# Shaping an antibody against a lactose/cellobiose transporter subunit

A lysine projects from a helical face of PTS lactose/cellobiose transporter subunit IIA, its positive charge met by glutamates from an antibody. That subunit is our target, and the antibody's Fv is our binder.

Target sequence: MNSPEYLEAIMGLIMYGGEAKGFASQAIRAAKEGRIDEAEQLLQDATASLNIAHKSQTQLLAKEASGESVELSLLMVHGQDHLMNALTFIDLAKEFVDLYKQIG

Starting design: VH: QVQLVQSGAEVKKPGSSVKVSCKASGGTYNYYSAHWVRQAPGQGLEWMGEIVEKYGIADYNQRFKGRVTITADESTSTAYMELSSLRSEDTAVYYCARESYRSYGFYLEIWGQGTLVTVSS VL: DIVMTQTPLSLSVTPGQPASISCRSSQSLVDINGYSYLHWYLQKPGQSPQLLIYEISKRASGVPDRFSGSGSGTDFTLKISRVEAEDVGVYYCMQSLASPYTFGQGTKLEIK

Folding the sequences together gives this model.
């Protein structure tokens, strides 16, 4: 069942997760080129975008934990994949920025 | 190091509205998520809502939907909470707080000093 | 809404003695990703709340190590190994898993 609220949550996972990954990728590039202040701002932007998607996921997890059924679909799985990919990518991007800051 | 400084106490009549400000100072941070929490005299803490400043996305406690508006001005590092149609039970101290982005736990790391709003006829 | 229940609501402790505060949530606050959404705040008399413990067991900056947090799932505990006069105030647990974020009723700590 594809309620408007359910679809909006999934699209949020995909859109903001993708945006977060984009900012994190730009942060790595900026740091590699010596622009550490810009890289750190981009990591903050990535985290802000990620948290929008992450809060959507925690709402779904809380619903399921309360005993409500959360509908599974390929689109939902795809949304969760986007979020989990973005989480890992941002954590790695932070390490790369710290590394470039240390060796620069 | 970052401090949140709120606007001063207010005395209001029932049916009016109040707008409380919360300015970040002592650092250069974008407010990515600003929260508002209130505390009635002798009572516990009640979360009112939040705004993600960069995107203008607000989320409200449904108990206040329709009466609470949370906004932000990124250029001045200031968040605002407006509560309309005031009632005597809205008498409380109103706190702003800033969410930490150091991890993913969404905890309220830094709090303002509080703003007393008194609603009396 | 996720209901947060604290016990006791009031606690009177002799200085130097331990104190323990319990917080129970109406659903699990630890997600499958391993993130924890339970936090503790202290509101000293006449002051704003301040972060004490975040993510169940992590101490906020400047918080003495006599404060510790533990728990899992729905049951959480804040412990003070040796209560001092400056620890007086109201302790709140808070969940940030789901909107609306909710607090426990508070536990008032007093010195005997």
């Amino acid at each position: 069942m594809n309620s408007p609220e359910y679809l909006e949550a999934i699209m949020g996972l995909i859109m903001y997760g993708g945006e977060a990954k984009g900012f994190a990728s730009q942060a790595i590039r900026a740091a590699k080129e010596g622009r550490i202040d810009e890289a750190e701002q981009l990591l903050q932007d990535a985290t802000a975008s990620l948290n929008i998607a992450h809060k959507s996921q925690t709402q779904l997890l809380a619903k399921e934990a309360s005993g409500e059924s959360v509908e599974l679909s390929l689109l939902m799985v795809h949304g969760q994949d986007h979020l989990m990919n973005a989480l890992t990518f941002i954590d790695l991007a932070k390490e790369f920025v710290d590394l470039y800051k240390q060796i620069g | 190091q970052v401090q949140l400084v709120q606007s001063g106490a207010e005395v209001k009549k029932p049916g009016s509205s109040v707008k409380v400000s919360c300015k970040a100072s002592g650092g250069t941070y974008n407010y990515y998520s600003a929260h508002w929490v209130r505390q009635a005299p002798g009572q516990g803490l009640e979360w009112m809502g939040e705004i993600v400043e960069k995107y203008g996305i607000a989320d409200y406690n449904q108990r206040f939907k329709g009466r609470v508006t949370i906004t932000a001005d990124e250029s001045t590092s200031t968040a605002y909470m407006e509560l309309s149609s005031l009632r005597s039970e809205d008498t409380a101290v109103y706190y702003c707080a800033r969410e930490s982005y150091r991890s993913y736990g969404f905890y309220l790391e830094i709090w303002g000093q509080g703003t007393l709003v008194t609603v009396s006829s | 809404d996720i209901v947060m229940t604290q016990t006791p609501l009031s606690l009177s402790v002799t200085p130097g003695q331990p104190a323990s505060i319990s917080c129970r949530s109406s659903q699990s606050l630890v997600d499958i990703n391993g993130y924890s959404y339970l936090h503790w705040y202290l509101q000293k008399p006449g002051q704003s709340p301040q972060l004490l413990i975040y993510e169940i067991s992590k101490r906020a900056s400047g918080v003495p190590d006599r404060f510790s947090g533990s728990g899992s799932g729905t049951d959480f505990t804040l412990k003070i190994s040796r209560v001092e006069a400056e620890d007086v105030g109201v302790y709140y647990c808070m969940q940030s898993l789901a909107s609306p974020y909710t607090f426990g009723q508070g536990t008032k700590l007093e010195i005997k």

Numbering runs sequentially along each chain, without an antibody scheme. Nothing here is measured: the structures are computed, and each effect on binding is a prediction model's judgement of the interface.

That lysine is target Lys55, and its partners are heavy-chain Glu50 and Glu99. Nearby, heavy-chain Tyr55, Tyr104 and Phe106 lay their rings against the helices, while the light chain reaches target Thr58, Leu61 and Ala62. We compare each mutant with the template, meaning the best design so far.

## Heavy-chain Tyr31 to Arg, Lys54 to Arg and Tyr101 to Leu

We need a binder at least as good as the start. Does this mutant clear that bar? Yes, and it is predicted to surpass it.

In CDR-H1, Tyr31 has no steady partner, whereas arginine lies against target Gln41 and Gln44 and forms a salt bridge with Asp45. Arg54 in CDR-H2 keeps lysine's bridge to that aspartate. Leu101 in CDR-H3 extends tyrosine's contact with target Thr47 to Gln44 and Ala48. Charge pairing and a closer fit may both help. This mutant becomes the template.

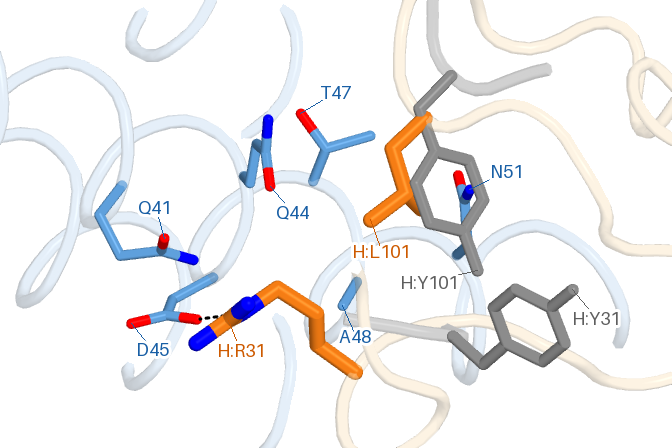
Heavy-chain Tyr101 to Leu and Tyr31 to Arg, old side chains gray and new ones orange, with target residues including Gln44, Asp45 and Thr47 in blue. In every panel, a dashed line is a polar contact in that particular model; a bond that most other predictions lack is treated as absent in the text.

## Heavy-chain Ile57 to Leu, Tyr104 to Leu and Phe106 to His

Would these substitutions be a step backward? Yes, predicted binding worsens sharply.

Tyr104 in CDR-H3 spans target Thr47, Leu50, His54 and Leu87 and hydrogen-bonds to Asp91. Leucine, shorter and without a hydroxyl, loses Thr47, Leu87 and Asp91, a plausible cost. In the same loop, His106 trades packing on target His54 for a hydrogen bond, while Leu57 in CDR-H2 only grazes target Ile52.

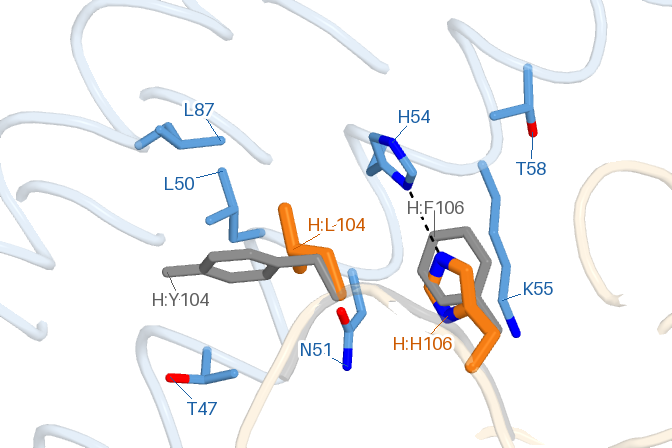
Heavy-chain Tyr104 to Leu and Phe106 to His beside target Leu50, His54 and Leu87.

## Heavy-chain Val52 to Ile and Glu109 to Asp; light-chain Ser99 to Gly

How do these changes affect recognition of the target? It suffers in the model.

Either side chain at heavy-chain 52, in CDR-H2, rests on target Ile52. Position 109 in CDR-H3 stays out of contact, and position 99 in CDR-L3 still brushes target Gln59. Heavy-chain Tyr104 leaves target Thr47, but the contacts offer no clear explanation.

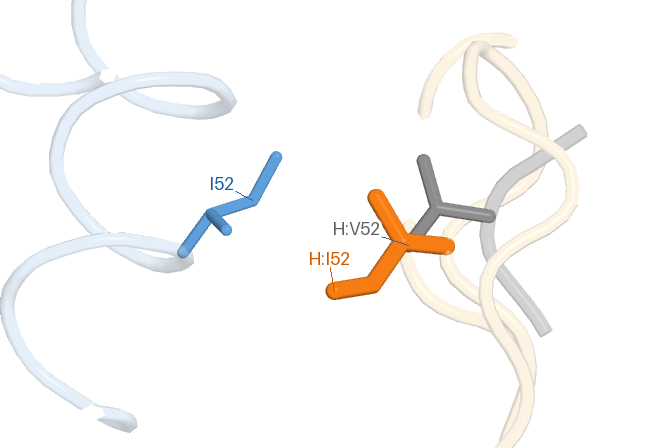
Heavy-chain Val52 to Ile beside target Ile52.

## Heavy-chain Arg102 to Asn, Tyr104 to Leu and Phe106 to His

Does this CDR-H3 mutant measure up to the template? No, it is predicted to fall far short.

Asn102 gives up only a faint contact with target Lys94. This time Leu104 reaches target Leu87, and His106 keeps phenylalanine's partners. The bond to target Asp91 is still missing, which suggests that hydrophobic contact alone cannot replace the tyrosine.

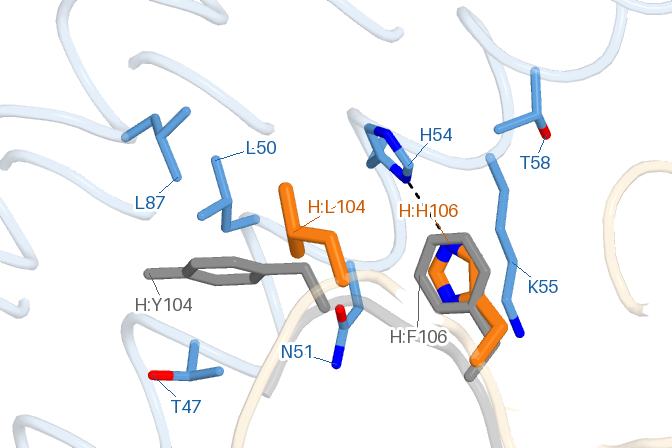
Heavy-chain Tyr104 to Leu and Phe106 to His near target Asn51, His54 and Leu87.

## Heavy-chain Ser103 to Arg and Tyr104 to Glu; light-chain Tyr35 to Phe and Tyr101 to Leu

Do we lose ground here? Yes, computed binding is much worse.

In CDR-H3, Glu104 holds none of tyrosine's contacts; a carboxylate probably suits neither the target's leucines nor its Asp91. Arg103 takes over target Leu50, Leu87 and Asp91, but approaches the like charge of Lys94. Phe35 in CDR-L1 adds target His54, and Leu101 in CDR-L3 loses a glancing contact with target Lys55.

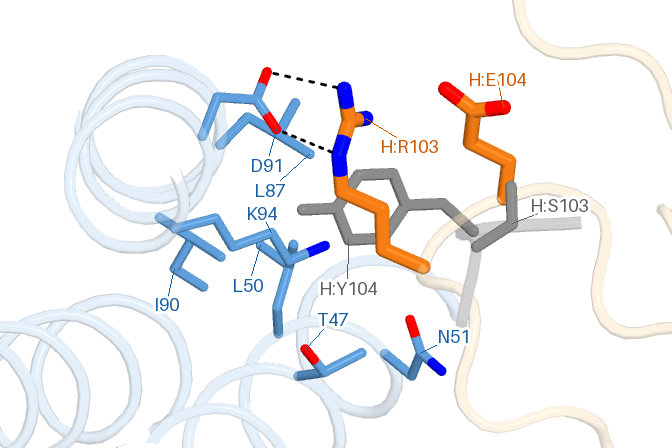
Heavy-chain Tyr104 to Glu and Ser103 to Arg with target Leu50, Leu87, Asp91 and Lys94.

## Heavy-chain Val52 to Ile, Glu53 to Pro and Phe106 to His

What happens to recognition with this set? It is predicted to suffer.

The CDR-H2 substitutions at 52 and 53 change no contacts of their own, though proline restricts a backbone. His106 adds a hydrogen bond to target His54, while heavy-chain Tyr104 loses its hold on that residue. A polar ring may suit this spot less well, but its effect is not isolated.

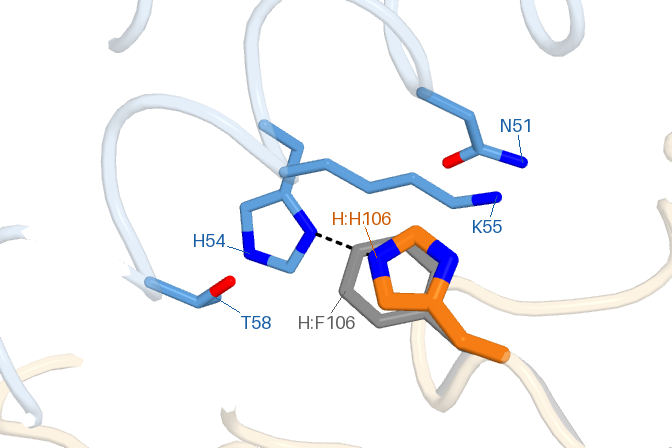
Heavy-chain Phe106 to His among target Asn51, His54 and Lys55.

## Heavy-chain Tyr104 to Leu and Phe106 to Tyr; light-chain Asn33 to Leu

Is this mutant at least the template's equal? No, the prediction puts it far below.

Heavy-chain Tyr106 adds hydrogen bonds to target His54 and the nearby backbone, and Leu33 in CDR-L1 reaches target Leu87 as well as Met84. Yet heavy-chain Leu104 again lacks the bond to target Asp91. New contacts apparently need not repay lost ones.

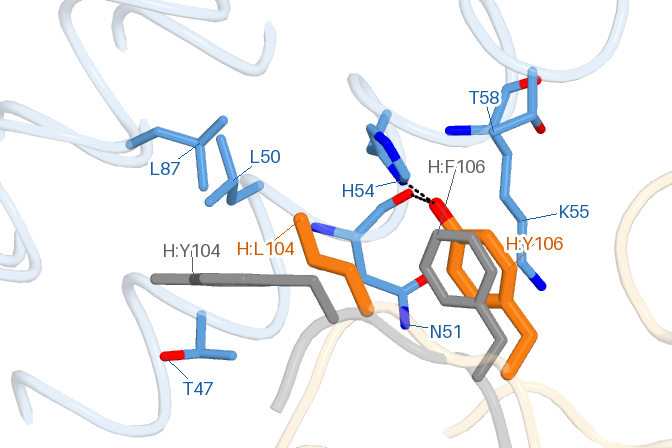
Heavy-chain Tyr104 to Leu and Phe106 to Tyr beside target Leu50, Asn51 and His54.

## Heavy-chain Tyr55 to Leu and Glu99 to Tyr; light-chain Asn33 to Phe

Would this combination set us back? Yes, predicted binding worsens greatly.

The model cannot place this mutant reliably, so we have only the old contacts. Tyr55 in CDR-H2 hydrogen-bonds to target Glu19, Glu99 in CDR-H3 pairs with target Lys55, and light-chain Asn33 touches target Met84. Removing both the hydroxyl and the charge may cost the binder its anchors.

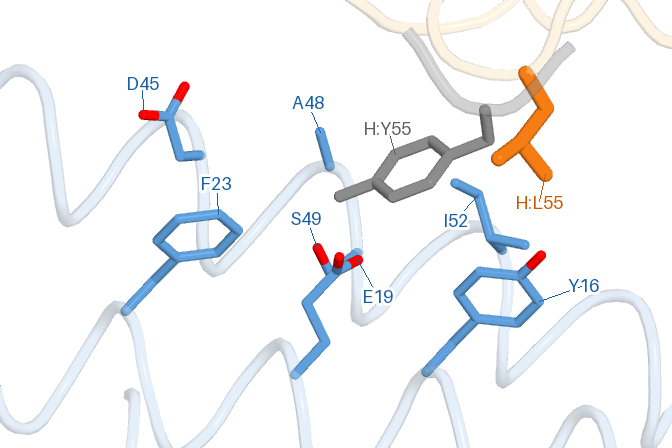
Heavy-chain Tyr55 to Leu with target Tyr16, Glu19 and Ile52.

## Heavy-chain Tyr32 to Gln and Tyr55 to Lys; light-chain Leu97 to Gln and Tyr101 to Asp

How well does this mutant recognise the target? Far less well, by computation.

Heavy-chain Lys55 keeps target Ile52 but loses Tyr16, Glu19 and Ser49, and Gln32 in CDR-H1 drops a hydrogen bond to target Gln44. In CDR-L3, Gln97 loosens from target Thr58 and Ala62, and Asp101 finds no partner. The damage probably comes from several loops.

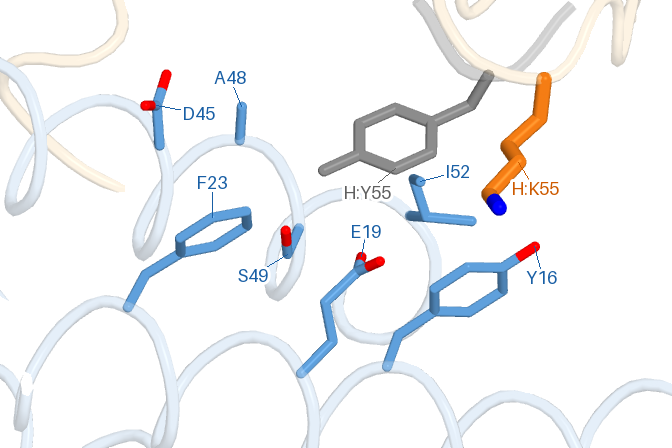
Heavy-chain Tyr55 to Lys near target Tyr16, Glu19 and Ile52.

## Heavy-chain Tyr55 to Arg, Tyr104 to Met and Phe106 to Ser

Does this one clear our bar? No, it is predicted to miss widely.

Arg55 exchanges target Glu19 for a salt bridge with Glu8. Met104 loses target Leu87 and Asp91, and Ser106 offers only a hydrogen bond to target Lys55. The binder shifts position, suggesting that the broad aromatic rings help seat it.

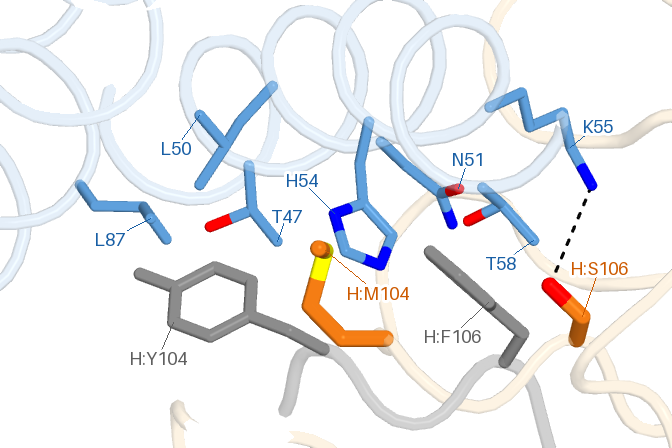
Heavy-chain Tyr104 to Met and Phe106 to Ser beside target Leu50, His54 and Lys55.

## Heavy-chain Arg54 to Ser and Leu101 to Gly; light-chain Asn33 to Pro and Leu97 to Ile

Is this a step backward? Yes, modelled binding worsens.

Heavy-chain Ser54 loses the bridge to target Asp45, and Gly101, lacking a side chain, merely skims the surface leucine covers. Light-chain Pro33 keeps target Met84, while Ile97 retains its backbone bond to target Thr58 but loses its packing. Any of these losses could contribute.

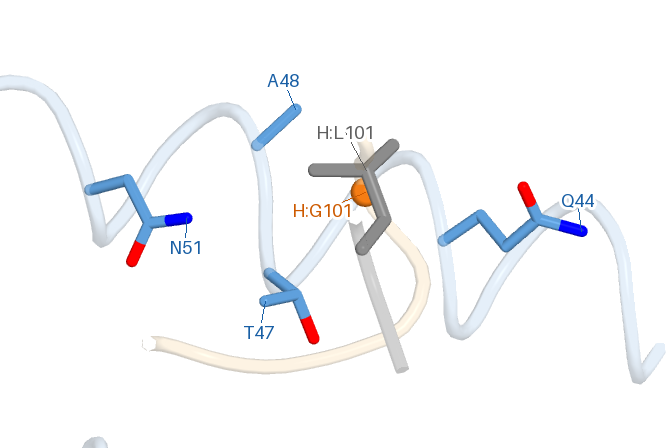
Heavy-chain Leu101 to Gly opposite target Gln44, Thr47 and Ala48.

## Heavy-chain Glu50 to Gln and Arg54 to His; light-chain Ser99 to Thr

What do these substitutions do to recognition? It looks essentially the same in the prediction.

Gln50 in CDR-H2 turns the salt bridge with target Lys55 into a hydrogen bond, and heavy-chain His54 lets go of target Asp45. Light-chain Thr99 gains a hydrogen bond to target Gln59. Either those bridges are dispensable or the gain offsets them. We keep the existing template.

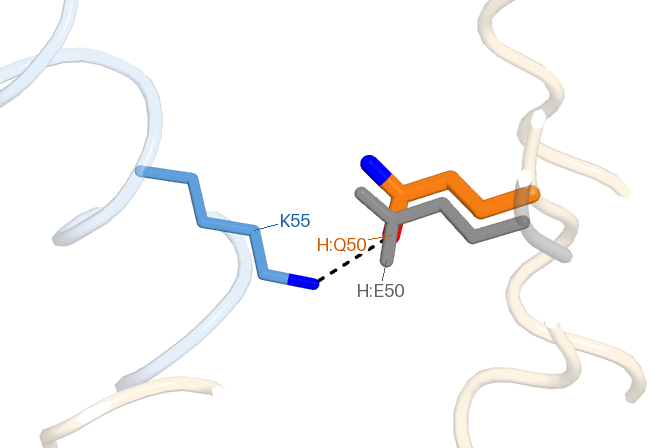
Heavy-chain Glu50 to Gln facing target Lys55.

## Heavy-chain Ile57 to Leu; light-chain Ile32 to Leu, Tyr37 to His and Ile56 to Val

Can this mutant match the template? Yes, and it is predicted to do better.

In CDR-L1, Ile32 has no steady contact, whereas leucine, branching farther from the backbone, settles against target Gln57 and Leu61. His37 gives up tyrosine's hydrogen bond to target His54, but light-chain Asp31 now supplies one, and light-chain Asn33 and Ser99 bond to target Gln57 and Gln59. Heavy-chain Leu57 keeps target Ile52, and Val56 in CDR-L2 stays out of contact. A better light-chain fit seems likely, though no single substitution can claim it. All are carried into the new template.

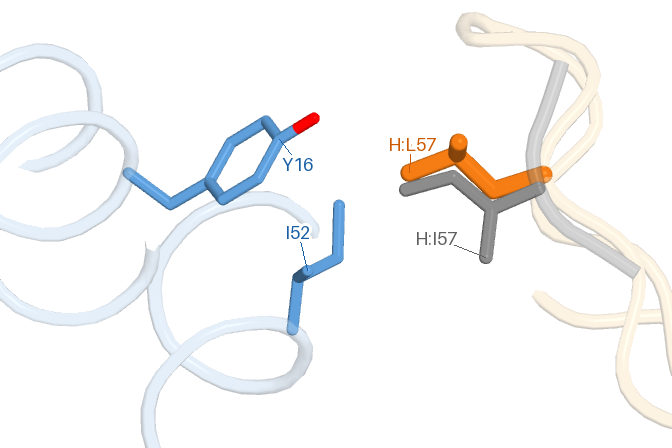
Heavy-chain Ile57 to Leu beside target Tyr16 and Ile52.

## Heavy-chain Ser103 to Thr and Phe106 to His; light-chain Ser99 to Gly

Would we slip backward with these? Yes, predicted binding drops steeply.

Heavy-chain His106 again hydrogen-bonds to target His54 but stops packing against it, and Thr103 stays marginal. Light-chain Gly99 loses the backbone bond to target Gln59. Heavy-chain Glu99 also loses its bridge to target Lys55, so some harm may be indirect.

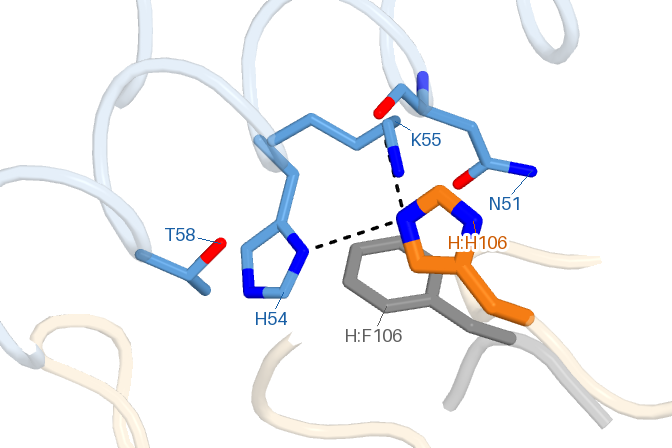
Heavy-chain Phe106 to His with target Asn51, His54 and Lys55.

## Heavy-chain Ser33 to Tyr and Glu50 to Arg; light-chain Leu32 to Asp

How does recognition respond here? It suffers badly in the model.

No dependable arrangement emerges, so we reason from the template. Heavy-chain Arg50 would face the like charge of target Lys55, and Tyr33 in CDR-H1 could crowd that lysine. Light-chain Asp32 would put a charge where leucine meets target Leu61.

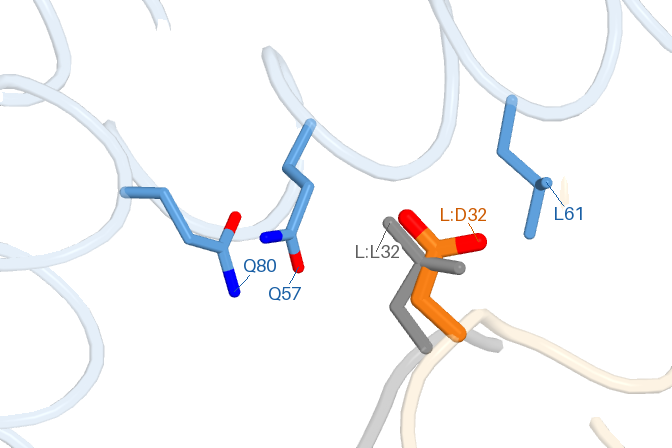
Light-chain Leu32 to Asp, laid onto the template's pose, near target Gln57, Leu61 and Gln80.

## Heavy-chain Arg54 to Lys, Tyr55 to Trp, Glu99 to Ile and Phe106 to Tyr

Does this mutant meet the template's standard? No, its expected binding falls far short.

Trp55 covers the site but lacks tyrosine's hydrogen bonds to target Glu19 and Ser49. Ile99 cannot pair with target Lys55, although heavy-chain Asp59 steps in. Tyr106 leaves target His54, and heavy-chain position 54 is now peripheral with either residue. Heavy-chain Tyr104 also loses its bond to target Asp91, so missing polar links are a likely cause.

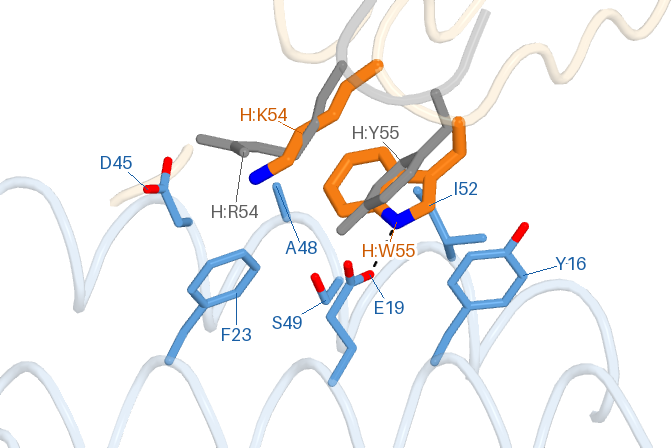
Heavy-chain Tyr55 to Trp and Arg54 to Lys near target Glu19, Phe23 and Ser49.

## Heavy-chain Ser100 to Thr; light-chain Asp31 to Asn and Ala98 to His

Would these changes cost us ground? Yes, predicted binding is far worse.

Light-chain Asn31 loses aspartate's hydrogen bond to target His54 and its contact with Thr58. His98 in CDR-L3 reaches target Leu61, while Thr100 in CDR-H3 stays out of contact. The binder moves on the target, perhaps through the lost charge or the added bulk.

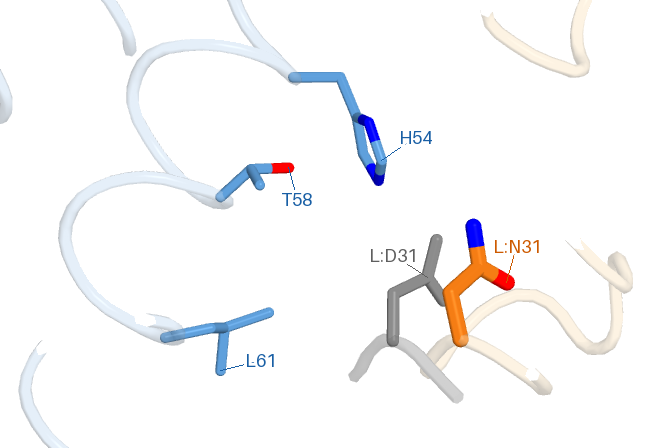
Light-chain Asp31 to Asn beside target His54, Thr58 and Leu61.

## What this target wants

The best design carries heavy-chain Tyr31 to Arg, Lys54 to Arg, Ile57 to Leu and Tyr101 to Leu, with light-chain Ile32 to Leu, Tyr37 to His and Ile56 to Val. Its interface is confidently modelled, and its predicted binding is far better than the start's.

Final design: VH: QVQLVQSGAEVKKPGSSVKVSCKASGGTYNRYSAHWVRQAPGQGLEWMGEIVERYGLADYNQRFKGRVTITADESTSTAYMELSSLRSEDTAVYYCARESLRSYGFYLEIWGQGTLVTVSS VL: DIVMTQTPLSLSVTPGQPASISCRSSQSLVDLNGYSHLHWYLQKPGQSPQLLIYEVSKRASGVPDRFSGSGSGTDFTLKISRVEAEDVGVYYCMQSLASPYTFGQGTKLEIK

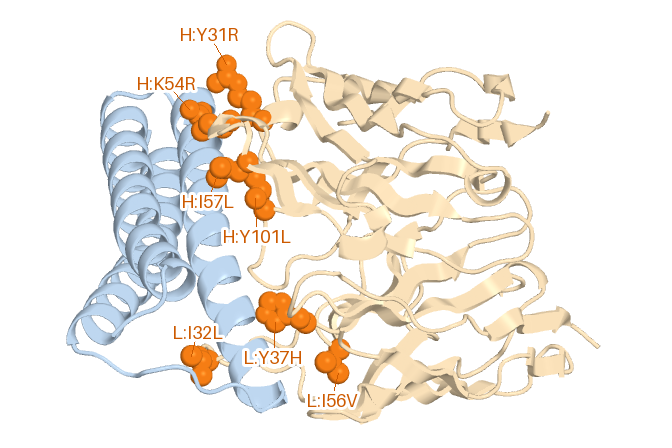
The final complex, target pale blue and binder pale orange, with side chains that differ from the start as orange spheres.

Since substitutions always come in groups, the lessons for single positions are inferences. The predictions favor an aromatic heavy-chain core: Tyr55 bonding to target Glu19 and Ser49, Tyr104 crossing target Leu50 and Leu87 to reach Asp91, and Phe106 against target Asn51, His54 and Lys55. They also favor an acid at heavy-chain 99 for that lysine, with glutamate or glutamine at heavy-chain 50.

Around this core, they favor leucines: heavy-chain 101 on target Thr47 and Ala48, light-chain 32 on target Leu61, and light-chain 97 on target Thr58. Light-chain Asp31 appears to suit target His54.

They argue against replacing the core rings, even with other aromatics, pointing a positive charge at target Lys55, or making those leucines tiny or polar.